# Mutations in a minibinder against actin-depolymerizing factor 1

The target was actin-depolymerizing factor 1 from the grasses (Poaceae).

Target sequence: MSNSASGMAVCDECKLKFLELKAKRSFRFIVFKINEKVQQVVVDRLGQPGESYDDFTACLPADECRYAVFDFDFVTDENCQKSKIFFISWAPDTSRVRSKMLYASSKDRFKRELDGIQVELQATDPSEMSMDIVKSRAL

Starting binder sequence: SSYEREVEKSFEFFKERNPEAAREMRKLYYLARYLYLEKGRDVDDEEVQEDVLDVFRMLLKEYFGEGYSDEVEKELEKFNKYLILLMQELRQ

Predicted starting complex, target first:
Amino acid sequence: MSNSASGMAVCDECKLKFLELKAKRSFRFIVFKINEKVQQVVVDRLGQPGESYDDFTACLPADECRYAVFDFDFVTDENCQKSKIFFISWAPDTSRVRSKMLYASSKDRFKRELDGIQVELQATDPSEMSMDIVKSRAL
Amino acid sequence: SSYEREVEKSFEFFKERNPEAAREMRKLYYLARYLYLEKGRDVDDEEVQEDVLDVFRMLLKEYFGEGYSDEVEKELEKFNKYLILLMQELRQ
Repeated sequence: MSNSASGMAVCDECKLKFLELKAKRSFRFIVFKINEKVQQVVVDRLGQPGESYDDFTACLPADECRYAVFDFDFVTDENCQKSKIFFISWAPDTSRVRSKMLYASSKDRFKRELDGIQVELQATDPSEMSMDIVKSRAL
Repeated sequence: SSYEREVEKSFEFFKERNPEAAREMRKLYYLARYLYLEKGRDVDDEEVQEDVLDVFRMLLKEYFGEGYSDEVEKELEKFNKYLILLMQELRQ
């Protein structure tokens, strides 16, 4: 969406914490939410480096939408340590129509602020973002 | 159906004035159809109707900016009317 300014504005903290995750690996994941009162995407949760993927998925509310990034580490066939930053759009079936539509319409604007996303996943329940799916998409 | 044709006329109206808005509105339209028809959201629920209309309005205001006129608002209301009628027709 090269010319779009549509969707919720992005709170500066989102950009700063994402840069910190990318540059310093200070967080394993970041969960973001739309705060309609201020019409911005804001940070909801910061995942510490020692937290697991299961800890991450447990942070996602069963009935509310979220965006998230997750820093996935792996080792290549050549024994090189690498990482890929995943962007996750969480839109559970039980969330409100308004929420689903707001997150869908704000996604491209938000992603533009997060330079370095390598893989994007859309999930309506945890089975759509299982570790098997994540591993297959990292390769 | 005649309702679907009216919806398409509204997309042509928006496309003539702001092609990017029309493209994004169409994506959101397909999502709304999916939520109504496949996920069972009640098209007769006034709160749901207002939520859907509000998101379309927000999208159009963002793309049109200062160009968001009474003419655009009127067309959005027509679009919403026929979207509701179309969803009511198709749920059967």

All structures and changes in binding described here were predicted by computation, and none was confirmed experimentally.

## Binder helices 2 and 3

In trial 1, the E24I variant's predicted affinity for the target was maintained. The glutamate, in binder helix 2, had no lasting contact with the target, whereas isoleucine rested against target S6. Binder K27 also gained a salt bridge to target D108, and binder L28 reached target S105. These additions brought no evident benefit, and the starting design remained the current lead.

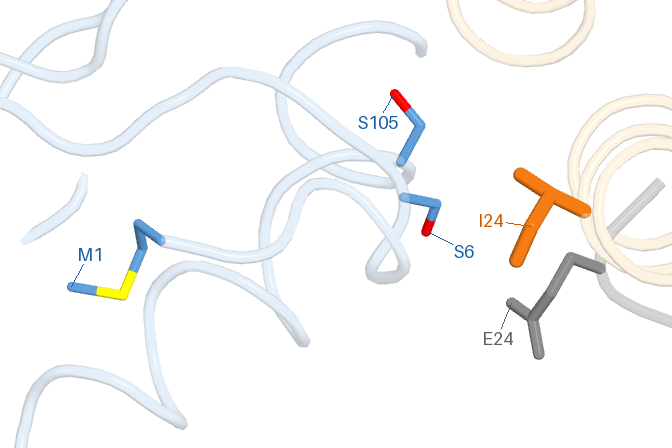
E24I near target M1, S6 and S105, with the old side chain in gray, the new one in orange and target residues in blue. Here and below, any dashes link polar atoms that lie close in one sampled model; a bond that most other predictions lack is treated as absent in the text.

In trial 2, D54Q left the binder predicted to bind the target less readily. The aspartate, in helix 3, had formed a salt bridge with target R98, which a neutral glutamine cannot reproduce. Losing this charge pair was a plausible cause, although the variant could not be placed reliably on the target and its contacts were unknown. D54 was retained.

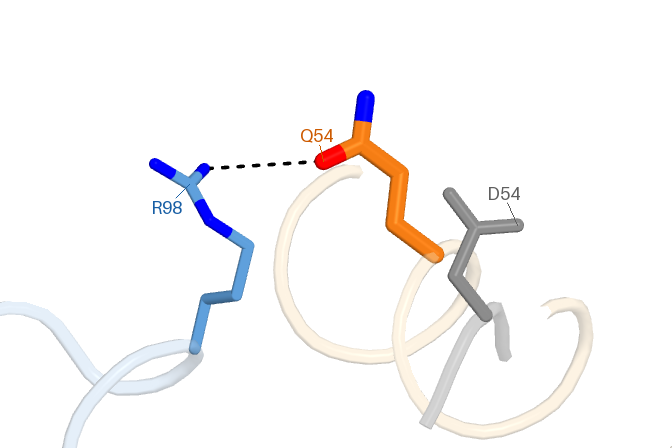
Binder mutation D54Q beside target R98.

In trial 3, the variant carrying L31F and E46K gained predicted affinity. Leucine 31, in binder helix 2, had touched only target M101, while the broader phenylalanine ring lay across target K100, M101 and A104. Position 46, in helix 3, made no steady contact as either residue. Binder L35 shifted from target V97 to M101, binder V48 met target V97, and binder K27 paired with target D108. Wider nonpolar coverage by the ring was an attractive explanation, but this trial could not separate the mutations. Both were carried forward in the new lead.

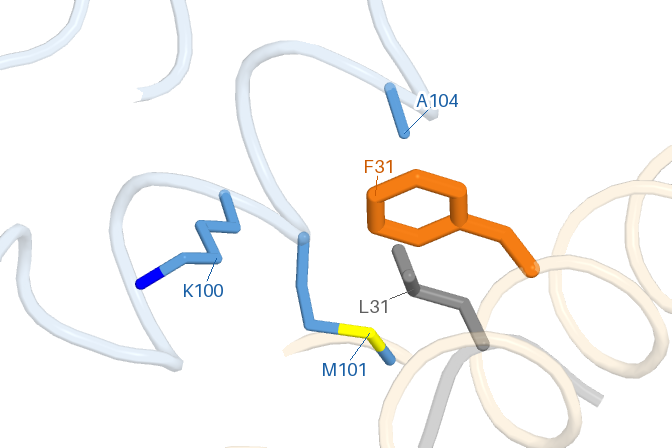
Binder mutation L31F with target K100, M101 and A104.

In trial 4, with F31L and Q49S, the binder appeared in the model to bind less tightly. The restored leucine again reached only target M101, and position 49, in helix 3, had no lasting contact before or after. Binder L35 moved back from target M101 to V97, while binder V48 and D51 lost touch with that valine. The result was consistent with a useful role for the ring, though Q49S could have contributed. Neither mutation was kept.

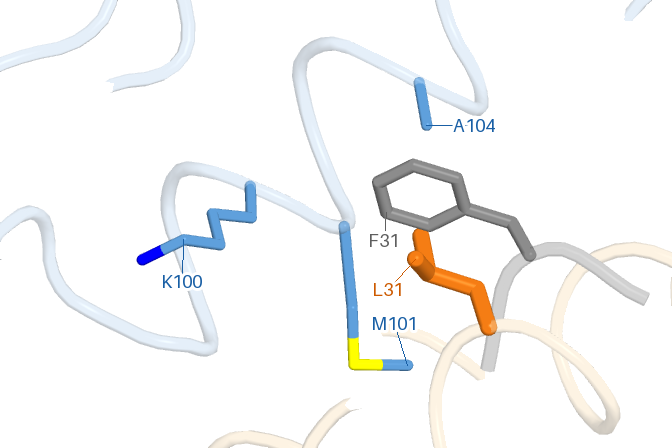
Binder mutation F31L with target K100, M101 and A104.

## The loop after helix 2 and the periphery

In trial 5, R41V was predicted to make the binder tighter than the current lead. The arginine, in the loop between binder helices 2 and 3, had touched target V97 and hydrogen-bonded to the backbone of target D93, but it also held a positive charge close to target K100. Valine kept only the V97 contact. Binder D51 lost its contact with target V97 and a hydrogen bond to the target R98 backbone. Relief of charge repulsion, with a nonpolar neighbor left beside V97, probably outweighed these losses. R41V joined L31F and E46K in the current lead.

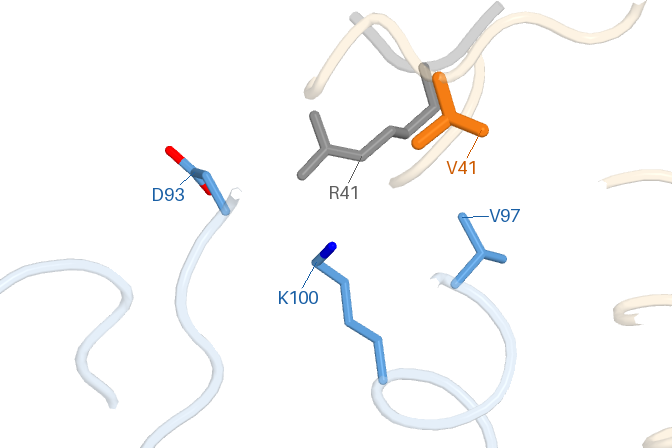
Binder mutation R41V with target D93, V97 and K100.

In trial 6, the E62N variant was predicted to bind about as well as the current lead. The glutamate, in helix 3, had lain against target S6 and formed a salt bridge with target R109. Asparagine merely brushed target N3, S4, A5 and G7, near the N terminus. That salt bridge therefore seemed dispensable, although the lead kept E62.

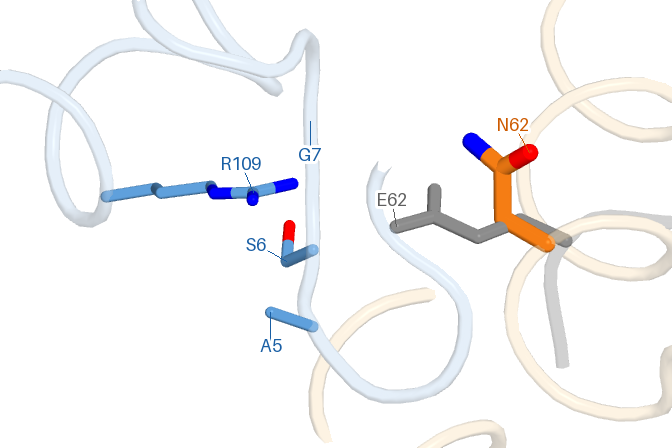
Binder mutation E62N with target A5, S6, G7 and R109.

In trial 7, K39Y and M58V together decreased the predicted affinity. Lysine 39, in binder helix 2, had formed a salt bridge with target D93. Tyrosine replaced this with a hydrogen bond and leaned against target K100, which binder L35 no longer touched. In helix 3, methionine 58 had reached target L102, but the shorter valine only grazed target M8, Q39 and R98. Either the lost charge pair or the lost nonpolar contact could have been responsible, and the variant was set aside.

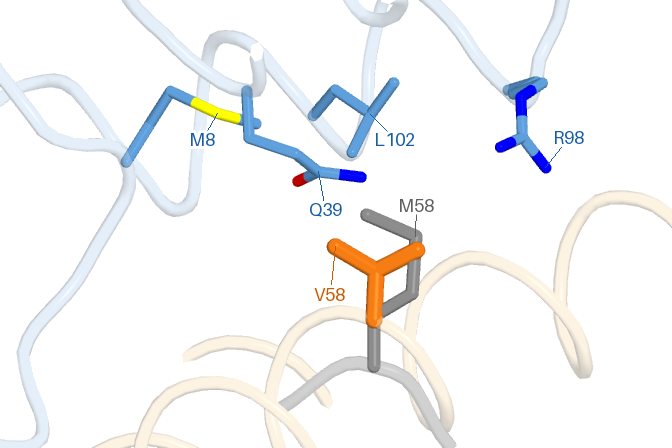
Binder mutation M58V with target M8, Q39, R98 and L102.

In trial 8, V7I left the binder predicted to bind the target as before. Neither valine nor isoleucine at this helix 1 position engaged the target, so a conservative exchange had little apparent means of affecting the interface. The lead was unchanged.

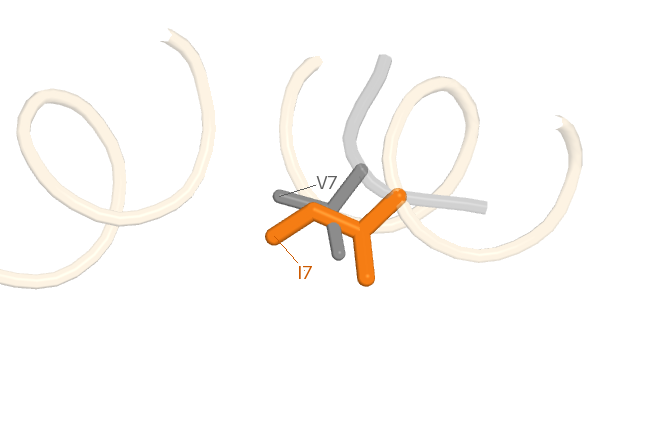
Binder mutation V7I, with no target residue near enough to be drawn.

## The binder face opposite target K100 to A104

In trial 9, the variant with F31L and Y82H roughly kept its predicted affinity and did not replace the lead. Leucine again held target M101 while giving up K100 and A104, and binder V48 lost target V97. Position 82, in helix 4, made no steady contact as tyrosine or histidine. The contacts did not explain why losing the ring was tolerated here, which cautioned against treating phenylalanine as indispensable.

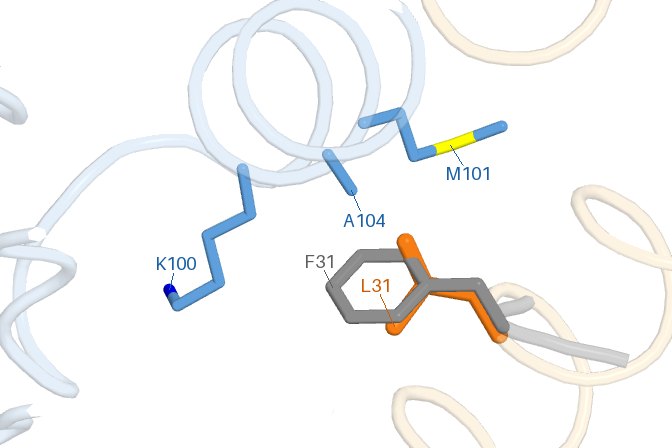
Binder mutation F31L, made alongside Y82H, with target K100, M101 and A104.

In trial 10, with E24V and F31L, the modelled binder appeared to bind less tightly. Glutamate 24 had only skimmed target S6 in the current lead, and valine made no lasting contact. Leucine 31 again reached target M101 alone, and binder V48 lost target V97. These losses matched those of trial 9 despite the different outcome, so the decline could not be assigned to F31L alone. The pair was discarded.

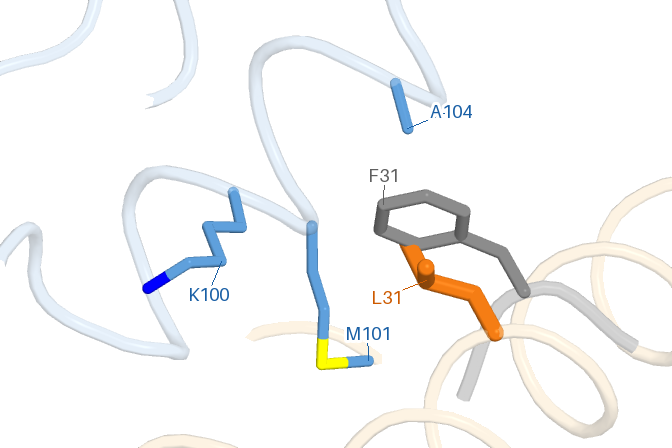
Binder mutation F31L, made alongside E24V, with target K100, M101 and A104.

In trial 11, L35F was predicted to make the binder looser than the current lead. The leucine, one helical turn from binder F31, had contacted target K100 and M101, and phenylalanine extended this to target A104. However, F31 lost K100 and M101 and picked up target S105, while binder D51 and V52 replaced V48 against target V97. The second ring seemed to compete with the first for the same surface, and L35 was retained.

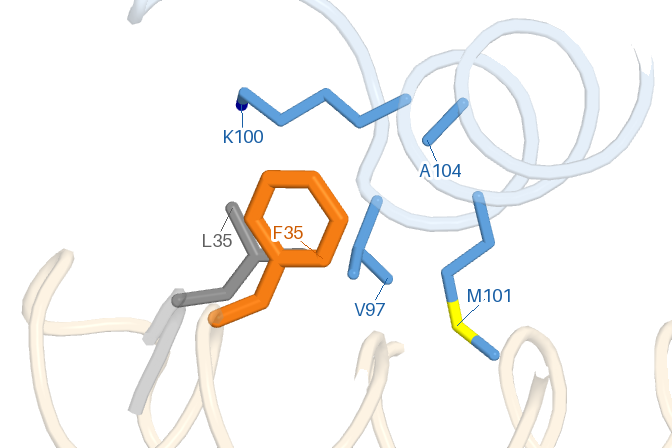
Binder mutation L35F with target V97, K100, M101 and A104.

In trial 12, the F31N variant was predicted to bind worse than the current lead. Asparagine made only glancing contact with target K100, M101 and A104, where phenylalanine had fitted closely. A small polar amide was presumably a poor cover for methionine, alanine and the aliphatic stem of lysine. This single mutation gave direct support for keeping F31.

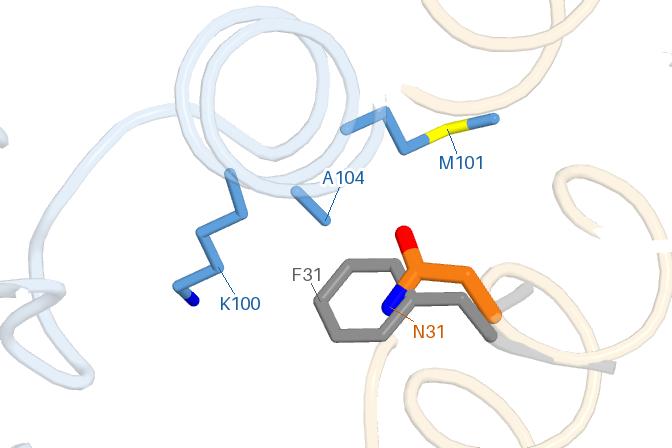
Binder mutation F31N with target K100, M101 and A104.

In trial 13, the predicted affinity decreased with E24L and M58A. Leucine 24 lacked even the glutamate's faint contact with target S6, and alanine 58 lost the methionine's contact with target L102. As in trial 7, shortening residue 58 accompanied a decline, suggesting that its reach mattered, but a second mutation was again present. The lead stood.

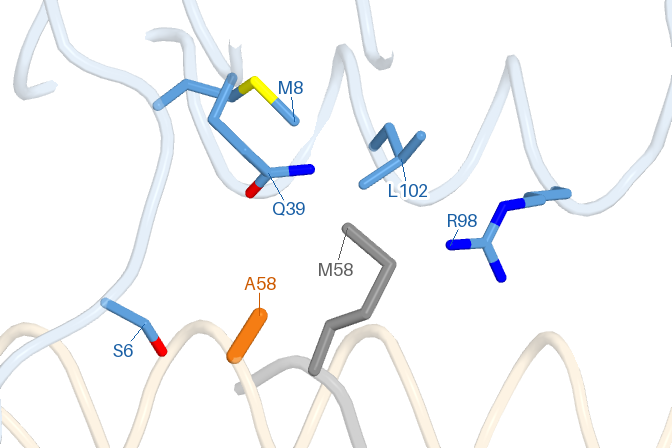
Binder mutation M58A with target S6, M8, Q39, R98 and L102.

In trial 14, F31Q and D51Y left the binder predicted to bind far less readily. The pair removed both the ring covering target K100, M101 and A104 and a helix 3 aspartate that had formed a salt bridge with target R96 and lain against target R98. No dependable binding arrangement emerged, so the new contacts could not be assessed. Losing a nonpolar patch and a charge pair together may have explained the size of the drop, and neither mutation was kept.

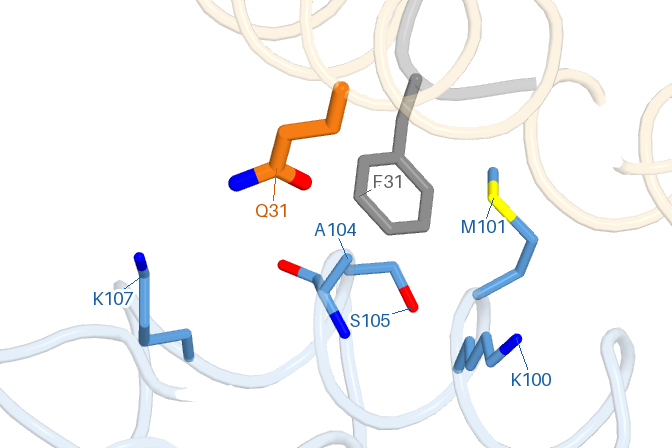
Binder mutation F31Q with target K100, M101, A104, S105 and K107.

## Charged flanks and the nonpolar center

In trial 15, the variant with R23K and E47D kept about the same predicted affinity and was not adopted. Position 23, in helix 2, had no steady target contact in either form. Glutamate 47, in helix 3, had formed a salt bridge with target R96, which the shorter aspartate did not sustain. The loss may have been tolerated because the negative charge remained and binder D51 still paired with that arginine.

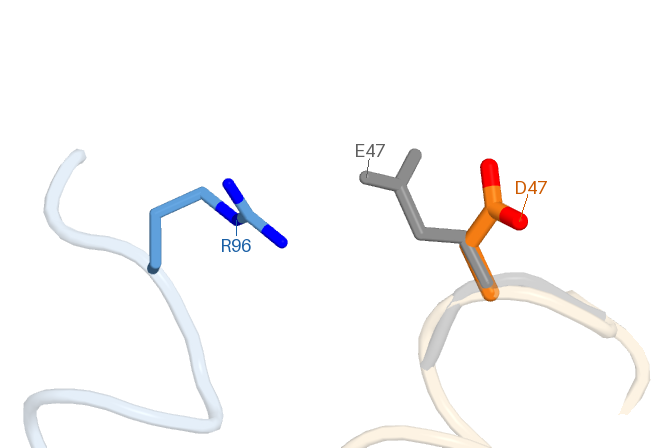
Binder mutation E47D beside target R96.

In trial 16, with L28V and K39R, the binder appeared in the model to bind just as tightly. Leucine 28, in helix 2, had rested on target M101 and S105, which valine reached only lightly. Arginine 39 preserved the lysine's salt bridge with target D93. Binder F56 lost target M101, and binder E62 lost its pairing with target R109. The contacts did not show why these losses cost so little, and the lead was unchanged.

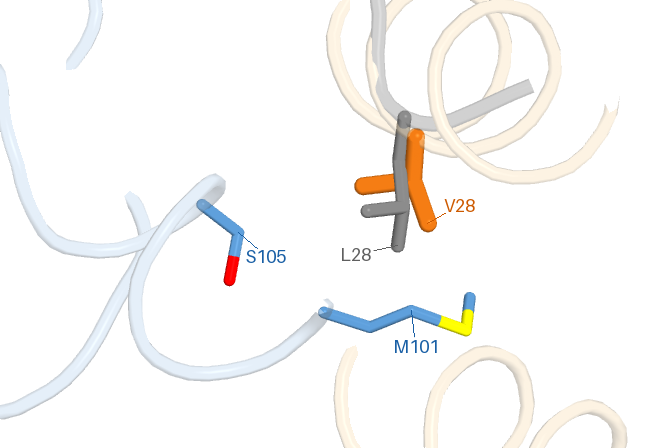
Binder mutation L28V with target M101 and S105.

In trial 17, L35R with E47K was predicted to make the binder far looser than the current lead. Arginine 35 replaced the leucine's contacts with target K100 and M101 by a positive charge near K100. Lysine 47 turned the salt bridge with target R96 into another like-charge encounter, and binder V48 lost target V97. Repulsion at both sites was the likely cause, though their shares could not be separated. The variant was rejected.

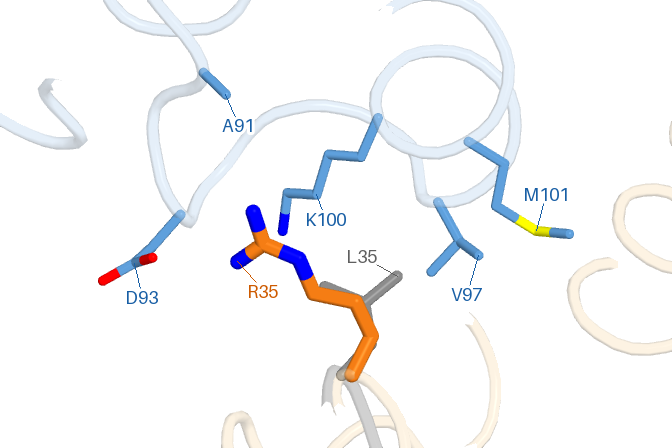
Binder mutation L35R with target A91, D93, V97, K100 and M101.

In trial 18, the F31M variant was predicted to bind worse than the current lead. Methionine kept the contact with target A104 but lost K100 and M101. Nonpolar character alone thus seemed insufficient, perhaps because a slender, flexible chain covered this surface less well than a flat ring. F31 was retained.

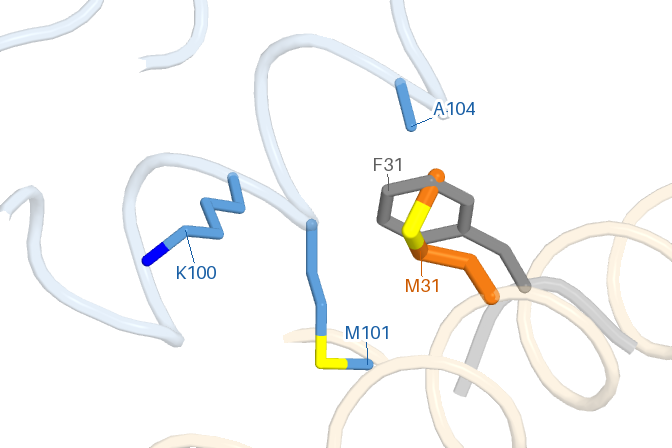
Binder mutation F31M with target K100, M101 and A104.

## The resulting interface

The best design was the lead established in trial 5, carrying L31F, E46K and R41V. It was predicted to bind far better than the starting design, and its interface was modelled with confidence.

Final binder sequence: SSYEREVEKSFEFFKERNPEAAREMRKLYYFARYLYLEKGVDVDDKEVQEDVLDVFRMLLKEYFGEGYSDEVEKELEKFNKYLILLMQELRQ

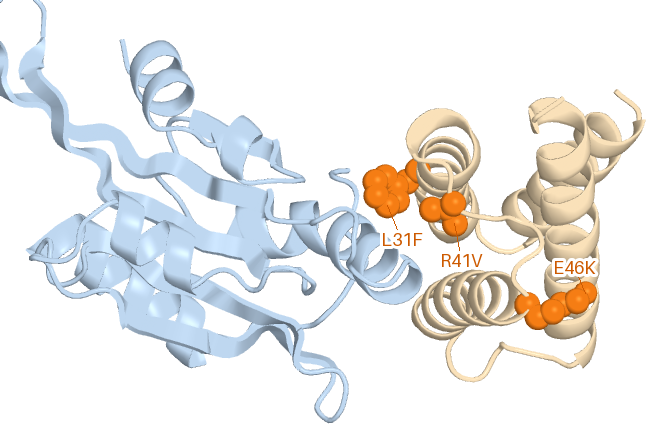
The whole final complex, with the target in pale blue, the binder in pale orange and side chains that differ from the start as orange spheres.

The predictions favored a nonpolar binder surface centered on target M101, supplied by L28, F31, A32 and L35 in helix 2 and V52, V55 and F56 in helix 3. Position 31 was best served by phenylalanine, which spanned target K100, M101 and A104, although leucine matched it in one combination. Position 35 preferred leucine to a second ring. Binder V41 and V48 covered target V97, while binder V55 and M58 met target L102, where the long methionine seemed preferable on evidence from paired mutations.

Around this center, the predictions favored complementary charges. Acidic binder residues at 47, 51 and 54 faced target R96 and R98, with the clearest support for D54, and either lysine or arginine at binder position 39 paired with target D93. The salt bridges from binder E47 and E62 appeared individually expendable, and added contact at binder position 24 brought no gain. The changes to avoid, by these predictions, were polar side chains at 31, extra bulk at 35, neutralizing D54, and positive charges at binder positions 35, 41 or 47, close to target K100 and R96.